# Reviewing a minibinder against a bacterial response regulatory domain

The starting design was a 76-residue minibinder that laid its fourth helix across a bacterial response regulatory domain-containing protein, with support from its third helix and a nearby loop. All structures and binding effects described here were computed, and none was tested experimentally.

Target sequence: MMRLLLIADKESESREQMKKLFAEEGYQIKLANSVVEVLREALKNRIQVLLLGMEFDNMLAVELIPLLKKCNKDLMIILVSDEDSLPLLRKVRGEGIFFHALRPVTPEDTEELRLAVHCAFEKYPHILPGQSQRLQRLEASA

Starting binder: MSFSFFQQAEAALNEGVDVNDITYDESFDEAYLGQFGIGDNFEYFLKNGSKKTIRAFLKLLLLMFRRYKRRKKKKK

Folding the sequences together gives this model.
Amino acid sequence: MMRLLLIADKESESREQMKKLFAEEGYQIKLANSVVEVLREALKNRIQVLLLGMEFDNMLAVELIPLLKKCNKDLMIILVSDEDSLPLLRKVRGEGIFFHALRPVTPEDTEELRLAVHCAFEKYPHILPGQSQRLQRLEASA
Amino acid sequence: MSFSFFQQAEAALNEGVDVNDITYDESFDEAYLGQFGIGDNFEYFLKNGSKKTIRAFLKLLLLMFRRYKRRKKKKK
């Protein structure tokens, strides 16, 4: 039940800033070092939310997102960029990203990203089937 | 009245309008709805979210809208 946030962004200053921001919010933060690590984390179903830069480890986000969704279709991907890119959004929209945010430079962009991460975790399907079924049986017998 | 959804969201955040009274209209700015999947997420949070989470999502959309307006003015 850990709220684990993975950050995969080639910009080192941006990675550290986002790590600091979300550590203060109480999330568990991991900085990915490679595309292979990101894919392994997705396959293990250990992360709920990924902050993904437009480029990472010599791969474009548009190329990586479909692979990540094959590893975990429920993974909440927030694309992080320096500027809005309508052509990029059109390319990734069909692959199911949750939100497109700017790197947190201004206070408004910082708050936008904070809210996006909060909402992504709230939407992530984190249902424990055995626990839910057991609770329903107890309520019915009461 | 382009962006009437965002006007309702802004009213809810600033003037105390109940977020459950906000209506979603599919004709509302197809470019934004289709680009960000806003309608699907809004319905999800209205049905499943706490009031705190719904307000957080509305603020997120408002900030995104303000950002988009700034970008359109800078680009020719």

At the center, binder residues F45, F57, L60 and M64 covered a largely nonpolar target patch formed by F98, F99, L115, A116 and C119. On one side, the binder's K59, R67, R70 and R71 paired with target acids, including D84, E108, E111 and E112. On the other, its N41, Y44 and T53 reached the end of a target helix bearing H118, E122 and K123.

Each candidate was compared with the parent sequence, meaning the best design up to that point. Throughout, residues numbered above 76 belong to the target and the rest to the binder.

## Candidate 1

T53→S, F57→W and L63→V all altered helix 4. T53 had hydrogen-bonded to the target's H118 and touched E122, F57 had rested on C119, and L63 had lain against E111 and E112.

The candidate ranked much worse and could not be placed reliably on the target. Shortening two side chains while enlarging another may have spoiled the helix's fit.

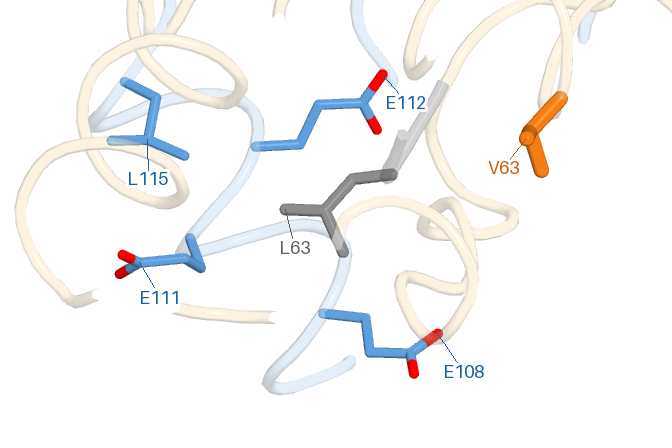
Binder L63→V is superposed near E108, E111, E112 and L115, with the old side chain gray, the new one orange and target residues blue. These views use one predicted model apiece and draw its polar contacts as dashes; the text follows the consensus of the predictions, so the two can differ.

## Candidate 2

Y44→R replaced a helix 3 ring lying against the target's K123, and M64→I changed the helix 4 residue touching F99.

Predicted affinity fell sharply, and no dependable binding mode emerged. Arginine may have been repelled by K123, or the shorter, branched isoleucine may have lacked methionine's reach.

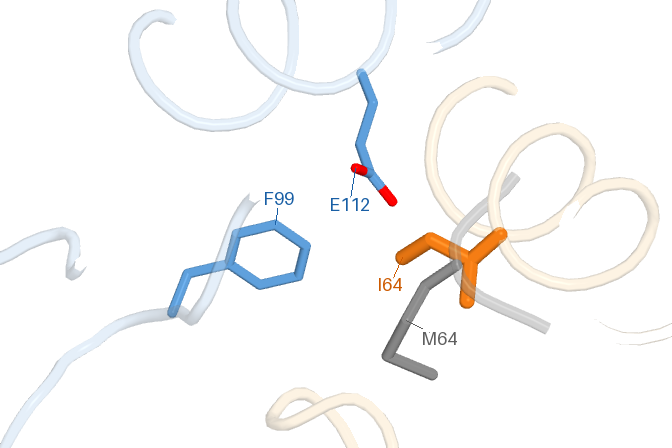
Binder M64→I is shown with target F99 and E112.

## Candidate 3

Y44→L again changed the neighbor of K123, this time with R67→N. In helix 4, R67 had formed salt bridges with the target's D84 and E112, hydrogen-bonded to the H100 backbone and touched L102.

The calculation strongly disfavored the pair and left the binder's position uncertain. Asparagine is short and neutral, so it probably could not connect those partners.

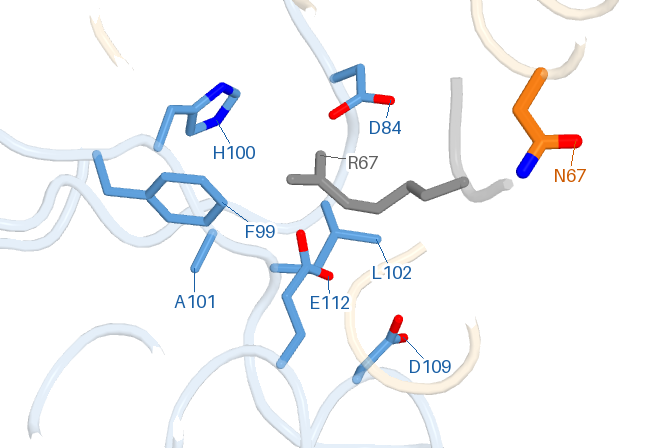
Binder R67→N is superposed near target D84, H100, L102 and E112.

## Candidate 4

M64→E and R67→Y replaced the binder's contact with F99 and its link between D84 and E112.

Predicted binding was far weaker, with no trustworthy complex. Glutamate beside a nonpolar ring may have been costly, and tyrosine had no positive charge to offer the acids.

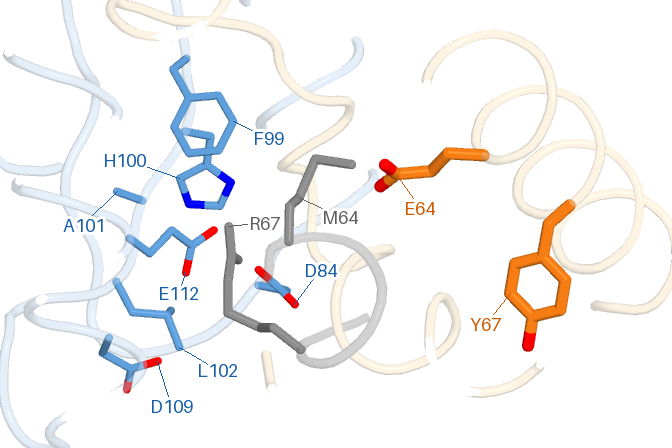
Binder R67→Y and M64→E are superposed near target D84, F99 and E112.

## Candidate 5

Y32→E, in helix 2, and L33→G, in the following loop, changed residues that had made no consistent contact with the target.

This candidate ranked much better and became the parent sequence. The G33 backbone hydrogen-bonded to the target's R93, while E32 grazed L86, R90 and R93. Glycine's flexibility may have let the loop approach, and glutamate plausibly suited the nearby arginines, although their separate contributions were not resolved.

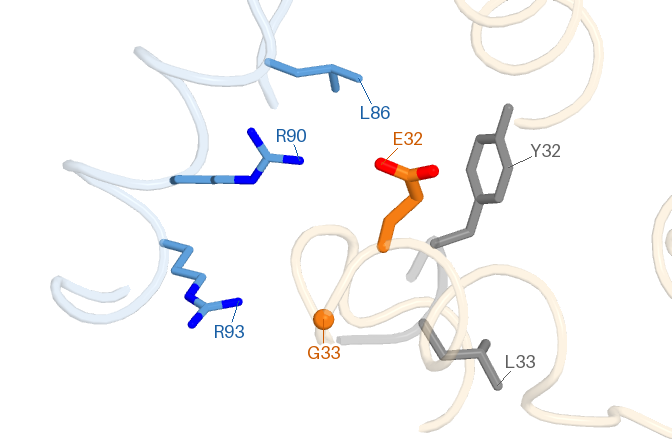
Binder Y32→E and L33→G are superposed near target L86, R90 and R93.

## Candidate 6

L60→I altered the middle of helix 4, where leucine had nestled among the target's F99, E112, L115 and A116. R70→Y replaced an arginine that only brushed E108 in this parent.

Predicted affinity dropped steeply, and the binder had no convincing placement. Isoleucine branches closer to the backbone than leucine and may have fitted the site poorly, though the lost charge could also have mattered.

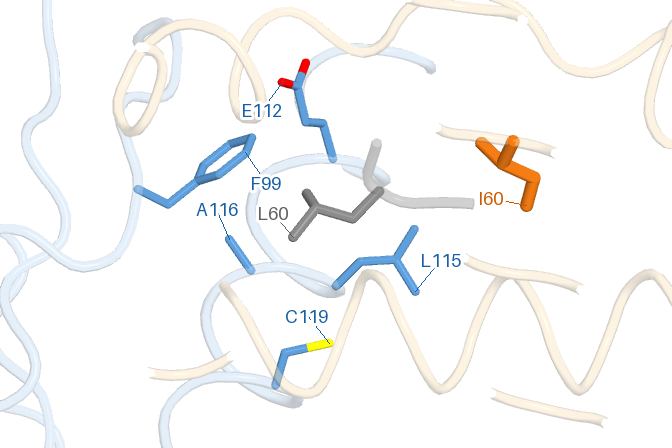
Binder L60→I is superposed near target F99, E112, L115 and A116.

## Candidate 7

M64→Y and R67→Y put rings in place of the methionine on the target's F99 and the arginine joining D84, H100 and E112.

The result ranked far worse, without a reliable docking arrangement. Bulky rings on successive helical turns may have crowded the interface, in addition to giving up the salt bridges.

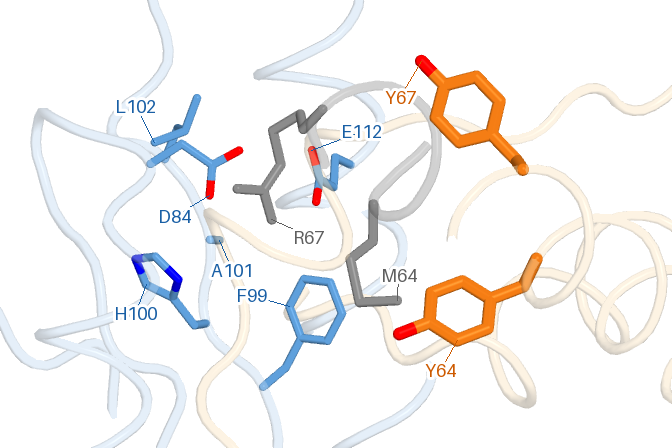
Binder R67→Y and M64→Y are superposed near target D84, F99, H100 and E112.

## Candidate 8

G34→A changed a loop residue lightly touching the target's R93. With it came L60→A, at the central nonpolar patch, and R67→E, between D84 and E112.

The set was heavily disfavored by the calculation, and its orientation remained unresolved. Alanine at 60 probably left a gap, while glutamate at 67 would have faced like charges.

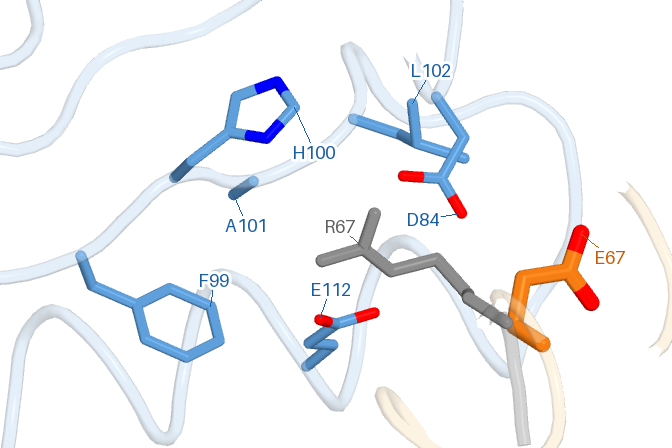
Binder R67→E is superposed near target D84, H100 and E112.

## Candidate 9

Y44→W, G49→K and F57→Y were introduced together. Y44 had touched the target's K123 and hydrogen-bonded to its backbone, G49 in the loop before helix 4 had no regular partner, and F57 had contacted C119.

Predicted binding was stronger, and all three substitutions were carried forward. K49 formed a salt bridge with E122 and hydrogen-bonded to its backbone. W44 stayed against K123 without the hydrogen bond, Y57 touched both F98 and C119, and L60 also reached C119. These additions apparently outweighed the losses, which included the T53–H118 hydrogen bond and the F45–E122 contact, but no single substitution could be credited.

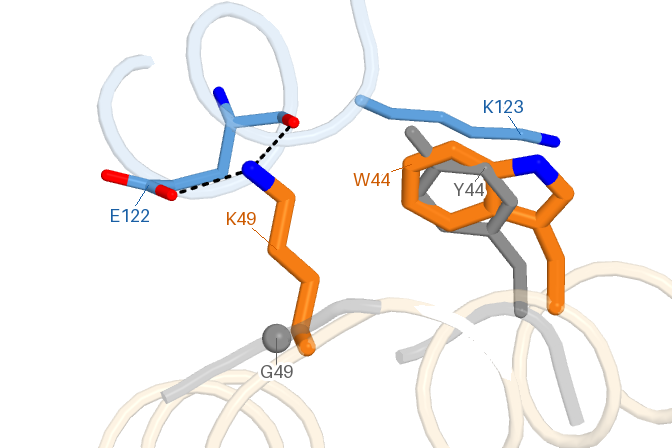
Binder Y44→W and G49→K are shown with target E122 and K123.

## Candidate 10

G37→K changed a loop residue with no lasting target contact. L63→I changed one that lay across the target's E108, E111 and E112.

Predicted affinity fell a long way. K37 found no partner, and I63 retained only E112. Although W44 gained contact with E122, the R66–E108 salt bridge disappeared, along with the N41–F98 and R67–D84 packing. Isoleucine may have seated the helix less well, or losing glycine may have strained the loop.

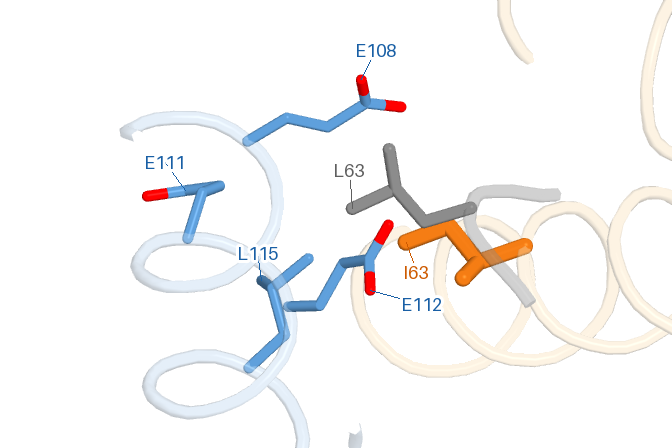
Binder L63→I is shown with target E108, E111, E112 and L115.

## Candidate 11

R67→Y, Y68→W and R70→K were grouped in helix 4. R67 had bridged the target's D84 and E112, Y68 had skimmed D84, and R70 had paired with E108 in this parent.

The candidate ranked much worse and yielded no credible complex. Lysine preserved the charge at 70, so losing R67 seemed the likelier cause, with tryptophan's bulk another possibility.

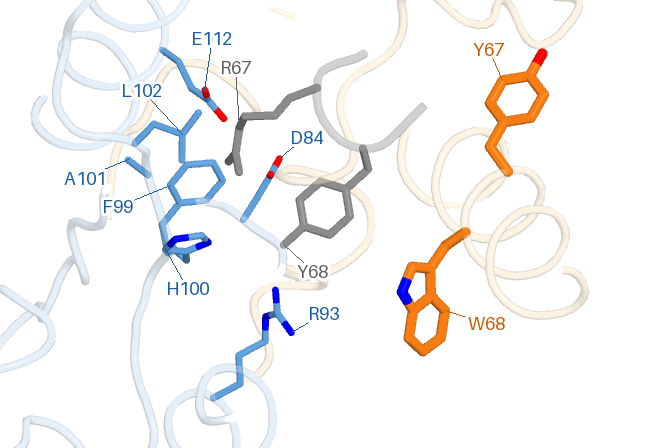
Binder R67→Y and Y68→W are superposed near target D84, H100 and E112.

## Candidate 12

N41→D altered a helix 3 residue that touched the target's F98 and hydrogen-bonded to K123. M64→K added a charge at the contact with F99.

The calculation disfavored this pair by a wide margin. D41 formed a salt bridge with K123 but left F98, K64 still touched F99, and F36 lost contact with R93. The new ion pair may not have repaid the cost of placing charges beside aromatic rings.

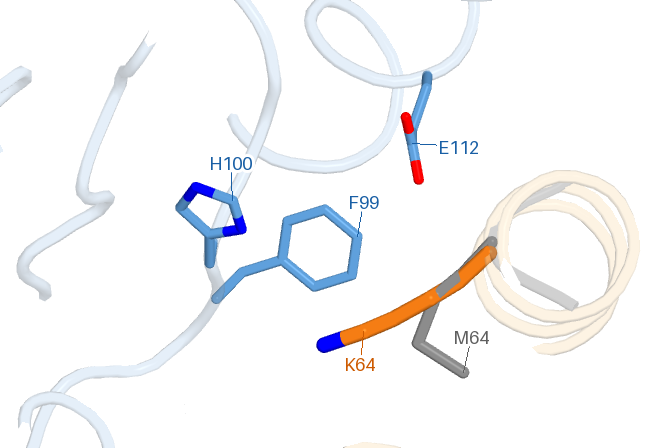
Binder M64→K is shown with target F99, H100 and E112.

## Candidate 13

M64→K, at the contact with the target's F99, was combined with K73→R, near the end of helix 4 and clear of the interface.

Again, predicted binding was much weaker. K64 kept F99 and hydrogen-bonded to the H100 backbone, but came close to the positive R93, which F36 no longer touched. Since R73 made no consistent contact, an unfavorable setting for lysine was the more plausible explanation.

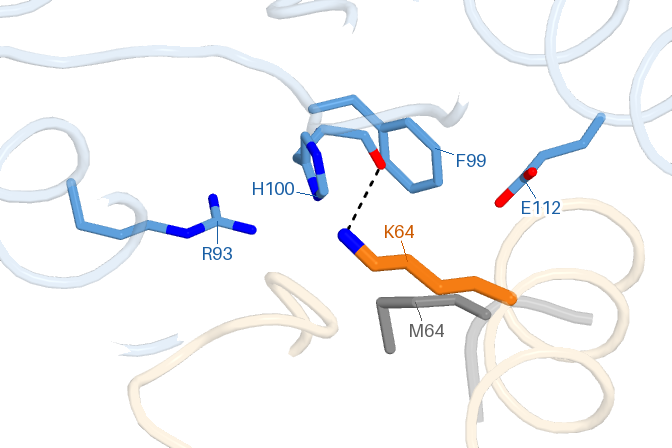
Binder M64→K is shown with target R93, F99, H100 and E112.

## Candidate 14

F36→L, L63→A and Y68→H each shrank a side chain. F36 had leaned on the target's R93, L63 had covered E108, E111 and E112, and Y68 had just reached D84.

Predicted affinity declined steeply, with no well-defined placement. Removing the ring from R93 and trimming position 63 probably sacrificed useful contact surface.

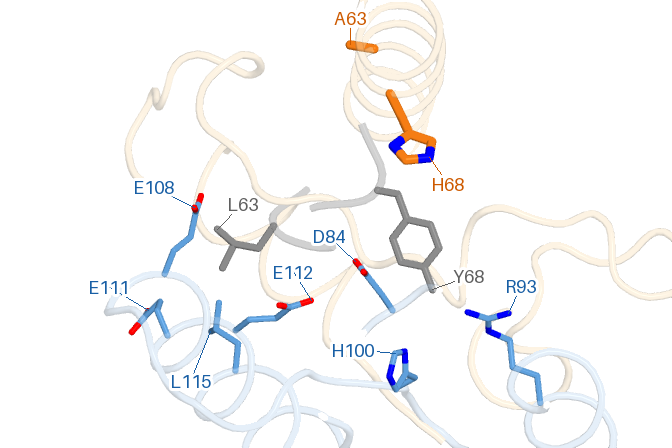
Binder L63→A and Y68→H are superposed near target D84, E108, E111 and E112.

## Candidate 15

L46→A changed a helix 3 residue outside the interface. It accompanied L63→I, over the target's E108, E111 and E112, and M64→K, against F99.

This candidate ranked worse. I63 kept its glutamate contacts, and K64 touched F99 and hydrogen-bonded to the H100 backbone. The backbones of binder A31 and G34 gained hydrogen bonds to R90 and R93, respectively, and Q35 reached L89, while the F36–R93, L60–C119 and R67–D84 packing was lost. The shifted loop may have offered partial compensation, but the contacts did not clearly explain why the decline was milder than in other I63 or K64 candidates.

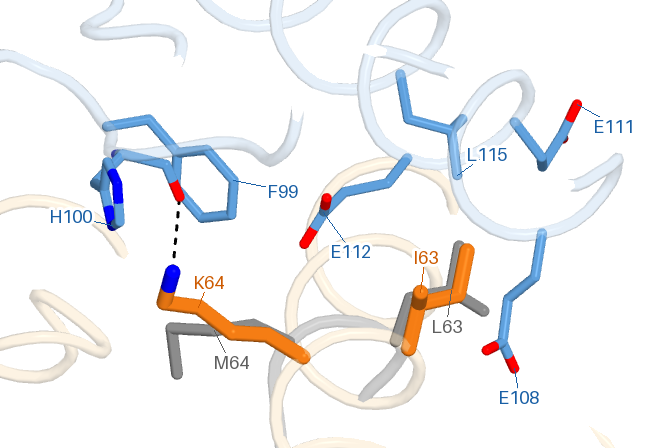
Binder L63→I and M64→K are shown with target F99, H100, E108, E111 and E112.

## Candidate 16

L63→I, Y68→F and R71→Q ran along helix 4. L63 had lain over the target's E108, E111 and E112, R71 had rested against D84, and Y68 had only grazed it.

The combination was strongly disfavored by the calculation, which could not settle the binder's position. Altered branching at 63 and less positive charge near D84 may both have contributed.

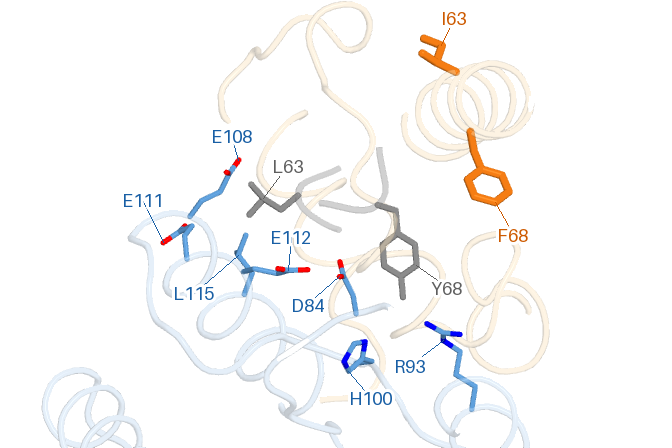
Binder L63→I and Y68→F are superposed near target D84, E108, E111 and E112.

## Candidate 17

F36→W enlarged the ring on the target's R93. R67→D and R71→Y replaced arginines that contacted D84, with R67 also pairing with E112.

Predicted binding weakened greatly, and no reliable complex formed in the model. Removing two positive charges and adding a negative one probably set the helix against the acidic surface.

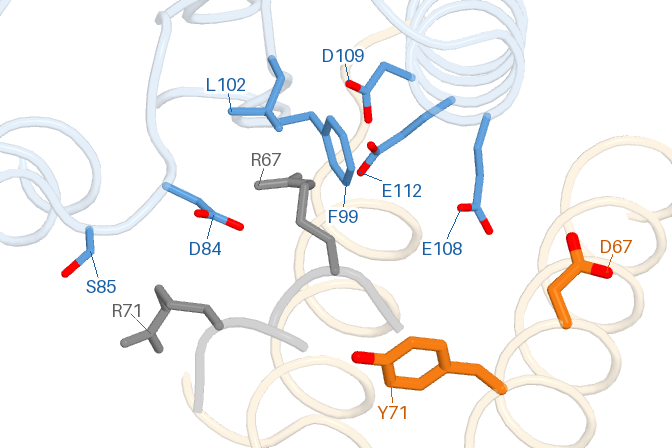
Binder R67→D and R71→Y are superposed near target D84, D109 and E112.

## Candidate 18

Q35→V changed a loop residue touching the target's R93 and G94. K49→Q altered the partner of E122, and L60→I changed the leucine enclosed by F99, E112, L115, A116 and C119.

The candidate ranked far worse, with its placement in doubt. Glutamine could not preserve the salt bridge, and the result echoed candidate 6 in suggesting that leucine's shape mattered at 60.

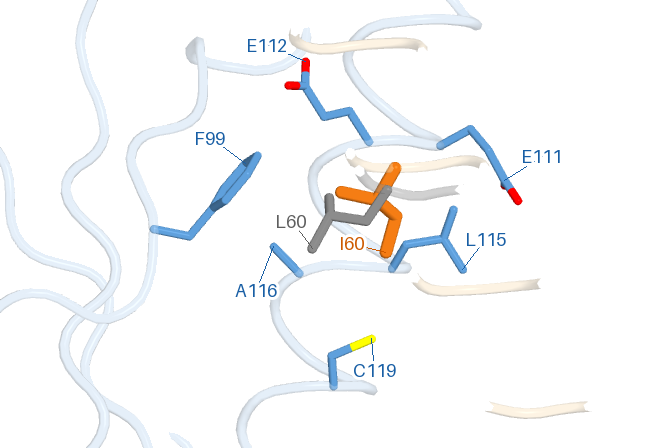
Binder L60→I is superposed near target F99, L115, A116 and C119.

## Candidate 19

I38→H changed a helix 3 residue with no persistent target contact, while L63→I revisited the position over E108, E111 and E112.

Predicted affinity fell substantially. H38 found no partner, and I63 touched only E112. The salt bridges from R66 and R70 to E108 and from R67 to D84 were lost. As in candidate 10, isoleucine may have unsettled helix 4, though histidine could also have disturbed the binder's own fold.

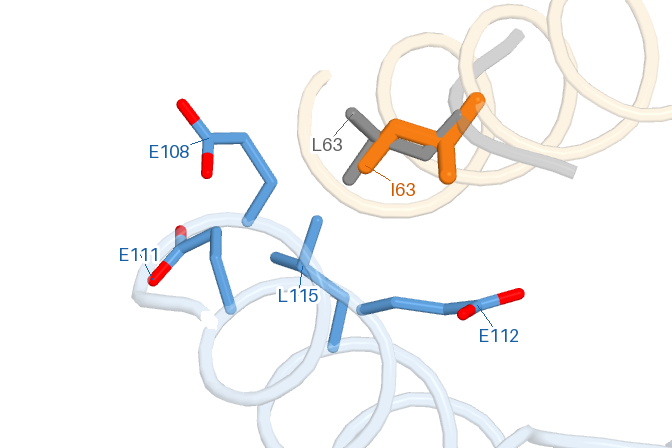
Binder L63→I is shown with target E108, E111, E112 and L115.

## The final design

Candidate 9 was the best overall, carrying Y32→E, L33→G, Y44→W, G49→K and F57→Y. It ranked much better than the starting design, and its interface was predicted with confidence.

Final binder: MSFSFFQQAEAALNEGVDVNDITYDESFDEAEGGQFGIGDNFEWFLKNKSKKTIRAYLKLLLLMFRRYKRRKKKKK

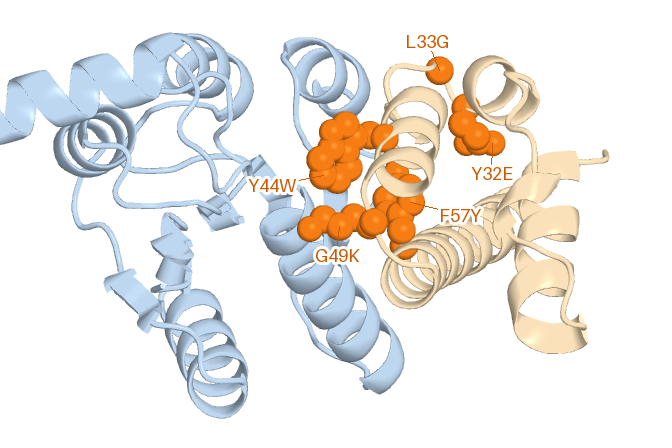
The final complex is shown with the target pale blue, the binder pale orange and the side chains that differ from the start as orange spheres.

## What the predictions favor

Because substitutions always came in groups, preferences at individual positions remained inferences. At the center, the predictions favored nonpolar cover for the target's F98, F99, L115, A116 and C119, supplied by rings at binder positions 45 and 57, leucine at 60 and methionine at 64. Leucine at 63 suited the stretch from E108 to E112. Every candidate that replaced L60, L63 or M64 ranked worse, including those that used the seemingly conservative isoleucine.

The acidic flank favored long, positive side chains: K59 for the target's E111, R66 and R70 for E108, R71 beside D84, and especially R67, which joined D84, E112 and the H100 backbone. No candidate lacking R67 could be placed reliably.

The predicted gains came mainly from the edges. Near the target's R90 and R93, the calculation favored E32 with G33, alongside the retained Q35 and F36. Near E122 and K123, it favored W44 and K49, introduced with Y57 and keeping the neutral N41. The predictions thus favored extending these margins while avoiding charge at 64, early branching or shrinkage at 60 and 63, and any replacement of arginine at 67.